# Editing a nanobody against a DUF4468 domain-containing protein

The nanobody covered a patch of a DUF4468 domain-containing protein from Bacteroidota where a loop lay beside a helix. The loop offered a leucine and exposed backbone groups, and both elements carried positively charged side chains. All structures and binding outcomes here were predicted by computation, not measured in an assay.

Target sequence: MIKYLAIFSLLVLPNLITAQEEEDPKKMFRDIVNVQVDRAKYSTPKAKPEPVVEDPKNKKKKKYVEEIPVEPEPDTLPPDMPAPAAEIIKRAQAWYVAPVPSKKFVKSNGSNSGKSVTCSATFIFKQKVLNPESECDGKIILDISIEAKEGKYRYTVKNIKHVATKPGMSGGDIYAIVPECGSMKINDRTWKLIKNESLKAGQIIVDDIKAFMKEEVPEKNDEW

Starting nanobody, numbered sequentially along the chain: QVQLQESGGGLVQAGGSLRLSCAASGYTFSDDEMGWYRQAPGKEREFVAAIADDDLTTYADSVKGRFTISRDNAKNTVYLQMNSLKPEDTAVYYCAANIDDEEFTIYWGQGTQVTVSS

Initially, the binder's Glu33 and Tyr37 hydrogen-bonded to the backbone of target Leu130, while Phe47, Ala96 and Ile106 gathered around that leucine. Binder Asn98 linked target Lys128 in the loop with Arg189 in the helix. This design was the first running best.

## Step 1: Asp32 to Tyr, Ile106 to Thr

The variant changing Asp32 to Tyr and Ile106 to Thr was predicted to perform worse than the running best. It could not be placed reliably on the target. Asp32 had only grazed target Arg189, whereas Ile106, in CDR3, had rested against Lys128 and Leu130. A smaller, polar threonine may have weakened that packing.

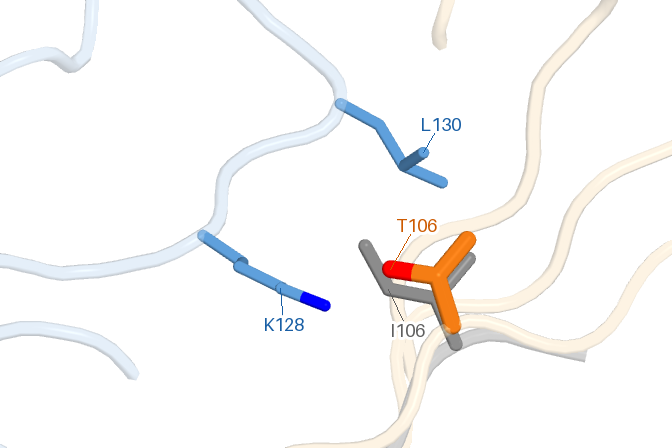
Ile106 to Thr, overlaid on the earlier pose, with the old side chain gray, the new one orange, and target Lys128 and Leu130 blue. Throughout, dashed lines are the polar contacts of just the one model drawn; some don't hold up in repeat predictions, and the text doesn't count them.

## Step 2: Met34 to Leu, Asp100 to Tyr

The computed effect of changing Met34 to Leu and Asp100 to Tyr was flat for binding. Either residue at CDR1 position 34 merely brushed target Leu130. Position 100 traded a salt bridge with target Lys192 for packing on Leu193 and a hydrogen bond to Asn196, perhaps an even exchange. The starting design stayed.

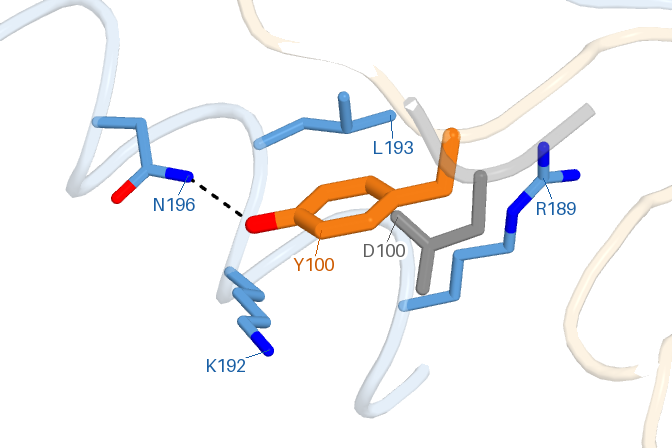
Asp100 to Tyr among target Arg189, Lys192, Leu193 and Asn196.

## Step 3: Asn98 to Leu, Ile106 to Thr

Changing Asn98 to Leu and Ile106 to Thr gave a design expected to bind more loosely than the running best. No dependable binding arrangement emerged, and both edits were dropped. Leucine's side chain could not reproduce asparagine's hydrogen bonds to target Lys128 and Arg189, although Thr106 was again a possible cause.

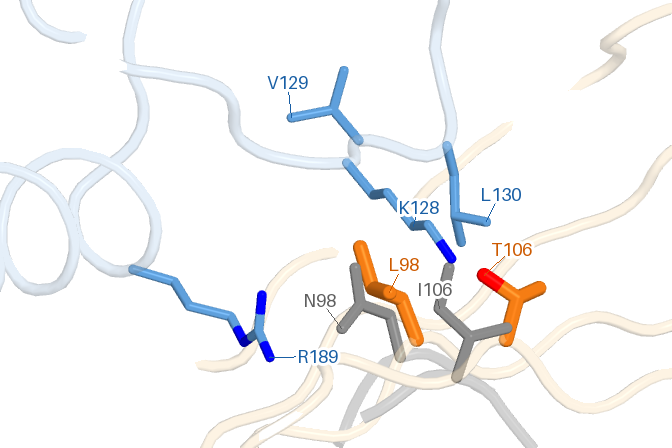
Asn98 to Leu and Ile106 to Thr near target Lys128, Leu130 and Arg189.

## Step 4: Asp100 to Tyr, Phe104 to Asn

Editing Asp100 to Tyr and Phe104 to Asn brought a predicted improvement, and both were kept. This time Tyr100 lay against target Gln127 and Arg189 and hydrogen-bonded to Thr190. Where Phe104 had leaned on the helix, Asn104 hydrogen-bonded to target Gln127 and the Lys128 backbone. A small amide plausibly suited this polar loop, though neither edit was tested alone.

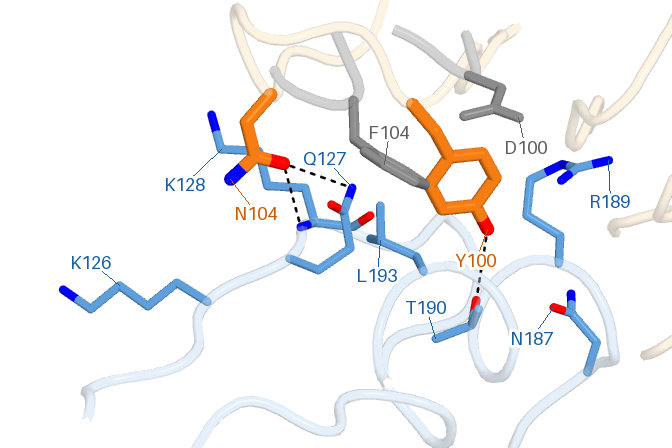
Phe104 to Asn and Asp100 to Tyr near target Gln127, Lys128, Arg189 and Thr190, with the old binder overlaid on the new pose.

## Step 5: Asn98 to Ser, Tyr100 to Phe, Ile106 to Ser

With Asn98 changed to Ser, Tyr100 to Phe and Ile106 to Ser, the nanobody was predicted to perform far worse than the running best. Its placement became uncertain, and it was discarded. Phenylalanine lacked the hydroxyl for bonding to target Thr190, and the serines were probably too short to preserve contacts with Lys128 and Leu130.

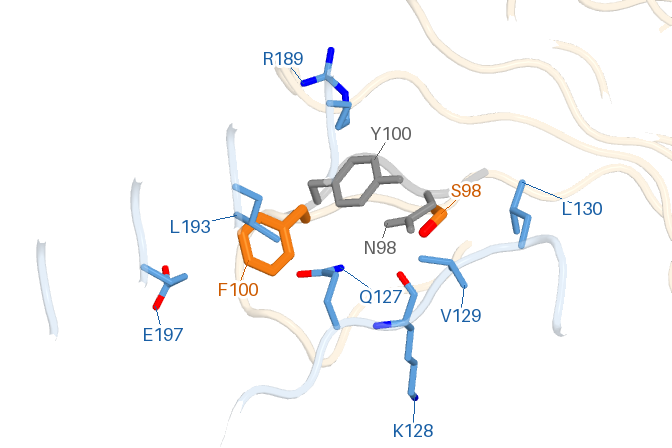
Tyr100 to Phe and Asn98 to Ser, overlaid on the earlier pose, near target Gln127, Lys128, Leu130 and Arg189.

## Step 6: Met34 to Leu, Glu103 to Gln

The computed outcome of changing Met34 to Leu and Glu103 to Gln was positive for binding, and both carried forward. Their own contacts did not explain it: Leu34 scarcely reached target Leu130, and position 103 had no steady partner. Elsewhere, binder Glu33 and Asp53 gained hydrogen bonds to the target's Asn131 backbone and Asn187, respectively.

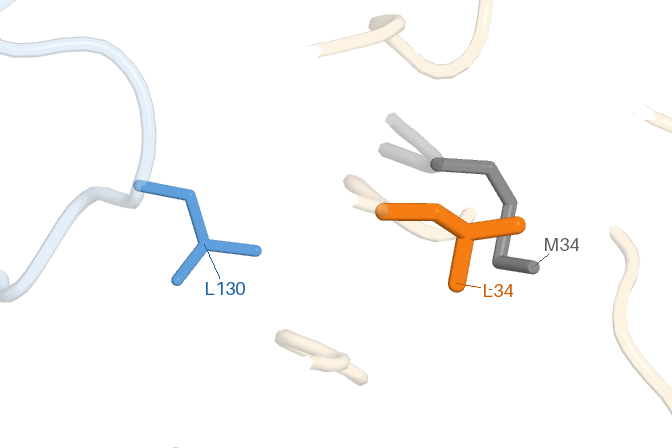
Met34 to Leu beside target Leu130.

## Step 7: Leu56 to Ile, Thr58 to Gly

The CDR2 edits Leu56 to Ile and Thr58 to Gly were expected to tighten binding, and joined the running best. Ile56 settled against target Met184, which leucine had hardly reached, while Gly58 gave up a hydrogen bond to Asn131 and packing on Glu133. The new hydrophobic contact may have outweighed those losses.

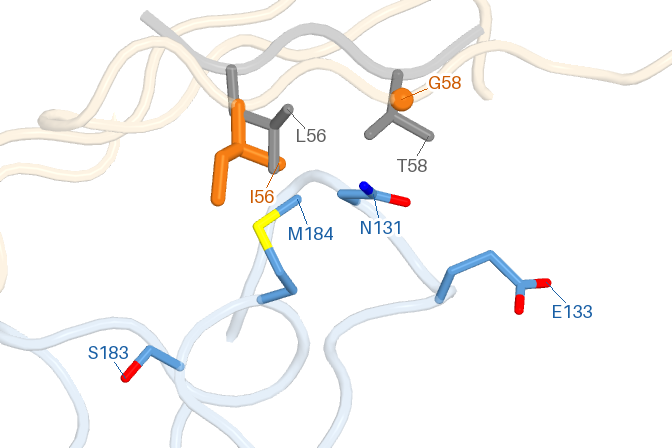
Thr58 to Gly and Leu56 to Ile near target Asn131, Glu133 and Met184.

## Step 8: Asp53 to Trp, Asn104 to Gly

Editing Asp53 to Trp and Asn104 to Gly caused a large predicted impairment, so neither was kept. Trp53 lay against target Asp188 and Arg189 but lost the hydrogen bond to Asn187. Gly104 surrendered the bonds to target Gln127 and Lys128, and may also have made CDR3 more flexible.

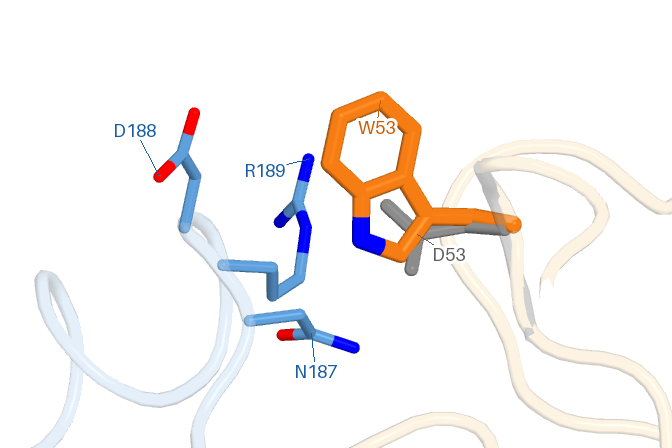
Asp53 to Trp near target Asn187, Asp188 and Arg189, with the old binder overlaid on the new pose.

## Step 9: Thr28 to Asp, Asn98 to Arg, Ile99 to Pro

The variant combining Thr28 to Asp, Asn98 to Arg and Ile99 to Pro was predicted to outperform the running best, and replaced it. Arg98 kept the hydrogen bond to the target's Lys128 backbone and spread its long side chain along Lys128, Val129 and Leu130. Binder Tyr100 and Glu102 gained hydrogen bonds from their backbones to target Gln127, and binder Gln103 bonded to the Lys126 backbone. Asp28 and Pro99 made no lasting contact, although proline may have helped shape CDR3.

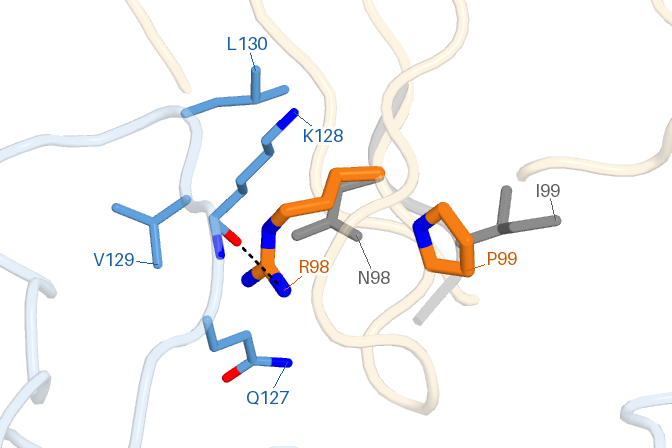
Asn98 to Arg and Ile99 to Pro along target Gln127 to Leu130, with the old binder overlaid on the new pose.

## Step 10: Glu33 to Met, Asp54 to Gln

The computed effect of changing Glu33 to Met and Asp54 to Gln was strongly negative for binding. No trustworthy complex emerged, and the running best stood. Asp54 had only skimmed target Asn187, so the likelier cause was losing Glu33's hydrogen bonds to the Leu130 and Asn131 backbone, which nonpolar methionine was ill suited to replace.

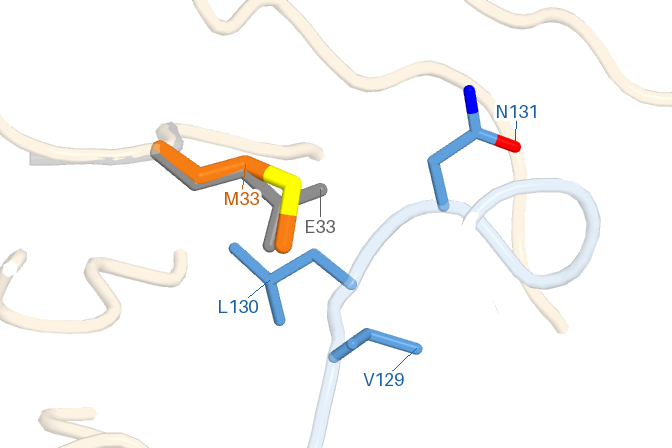
Glu33 to Met, overlaid on the earlier pose, beside target Val129, Leu130 and Asn131.

## Step 11: Tyr27 to Met, Asp31 to Glu

The CDR1 edits Tyr27 to Met and Asp31 to Glu were expected to loosen binding, and were set aside. The contacts offered no explanation: Glu31 retained the salt bridge with target Arg189, and position 27 remained without a steady partner.

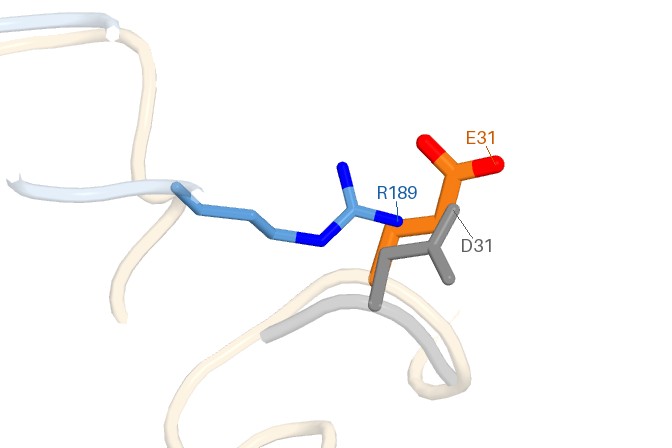
Asp31 to Glu beside target Arg189.

## Step 12: Asp31 to Leu, Ala97 to Trp, Asp101 to Thr

Editing Asp31 to Leu, Ala97 to Trp and Asp101 to Thr produced a predicted impairment, leaving the running best unchanged. Leu31 still touched target Arg189 but could form no salt bridge. Trp97 and Thr101 made little or no contact, yet CDR3 lost backbone bonds to target Gln127, suggesting a disturbed loop.

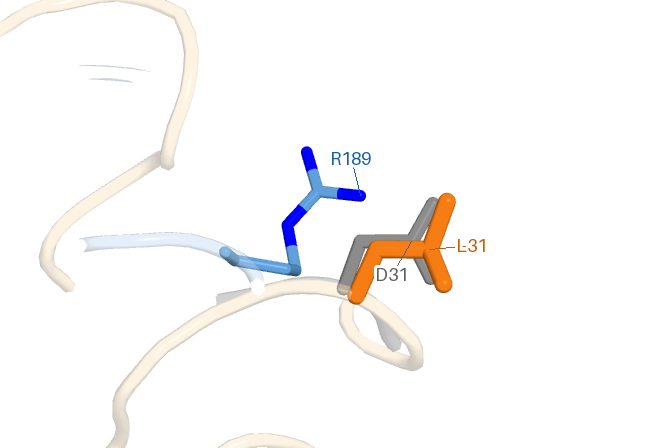
Asp31 to Leu beside target Arg189, with the old binder overlaid on the new pose.

## Step 13: Arg98 to Thr, Ile106 to Val

The variant changing Arg98 to Thr and Ile106 to Val was predicted to perform worse than the running best, and was dropped. Thr98 retained only its contact with target Leu130, while Val106 reached only Lys128. The shorter side chains apparently covered too little of the loop. Binder Glu102 also approached target Glu197, a potentially repulsive pairing.

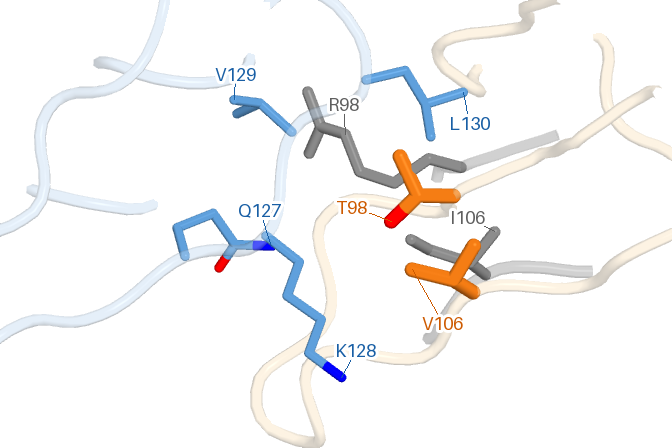
Arg98 to Thr and Ile106 to Val along target Gln127 to Leu130.

## Step 14: Asp53 to Tyr, Asn104 to Glu

The computed outcome of changing Asp53 to Tyr and Asn104 to Glu was positive for binding, and both were kept. Tyr53 gave up a salt bridge with target Arg189 and a hydrogen bond to Asn187, but rested against both and hydrogen-bonded to Asp188. Asn104 had by then nearly lost touch with target Lys128, whereas Glu104 formed a salt bridge with it. Either edit could have supplied the gain.

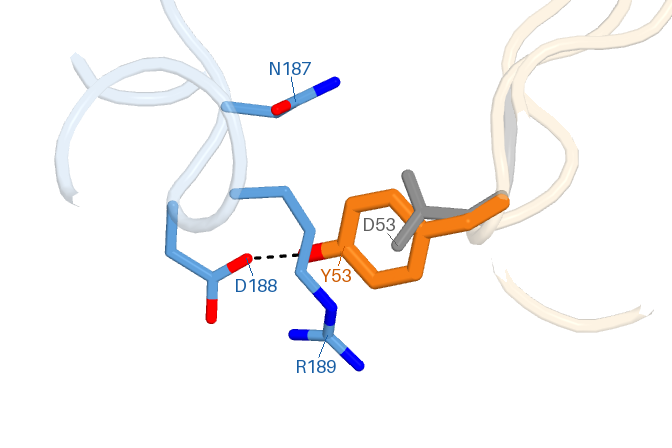
Asp53 to Tyr near target Asn187, Asp188 and Arg189.

## The accumulated edits

Step 14 gave the best design overall, with a confidently modelled interface and far better predicted binding than the start. It carried Asp28, Leu34, Tyr53, Ile56, Gly58, Arg98, Pro99, Tyr100, Gln103 and Glu104.

Final sequence: QVQLQESGGGLVQAGGSLRLSCAASGYDFSDDELGWYRQAPGKEREFVAAIAYDDITGYADSVKGRFTISRDNAKNTVYLQMNSLKPEDTAVYYCAARPYDEQETIYWGQGTQVTVSS

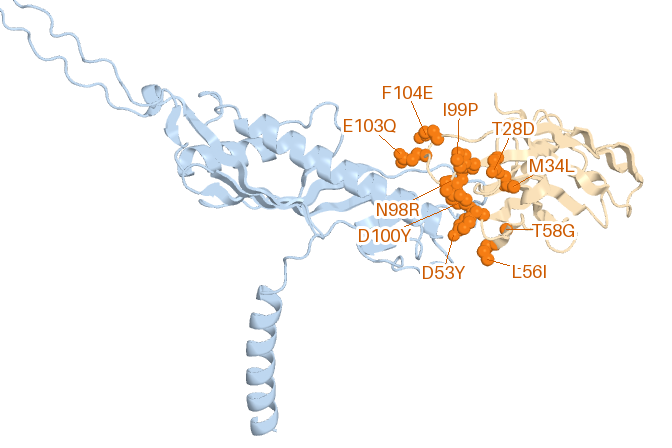
The final complex, with the target pale blue, the binder pale orange and side chains differing from the start as orange spheres.

Because edits came in groups, preferences at single positions remained inferences. The predictions favored a binder that enclosed target Leu130 with hydrophobic Phe47, Ala50, Ala96 and Ile106, and hydrogen-bonded to the loop's backbone through Glu33, Tyr37, Gln103 and a long Arg98. Around that core, they favored acidic Asp31 and Glu104 opposite target Arg189 and Lys128, and tyrosines at binder positions 53 and 100 against Arg189. They disfavored designs with nonpolar side chains at binder positions 31 or 33, leucine, serine or threonine at 98, tryptophan at 53 paired with glycine at 104, or a residue smaller than isoleucine at 106.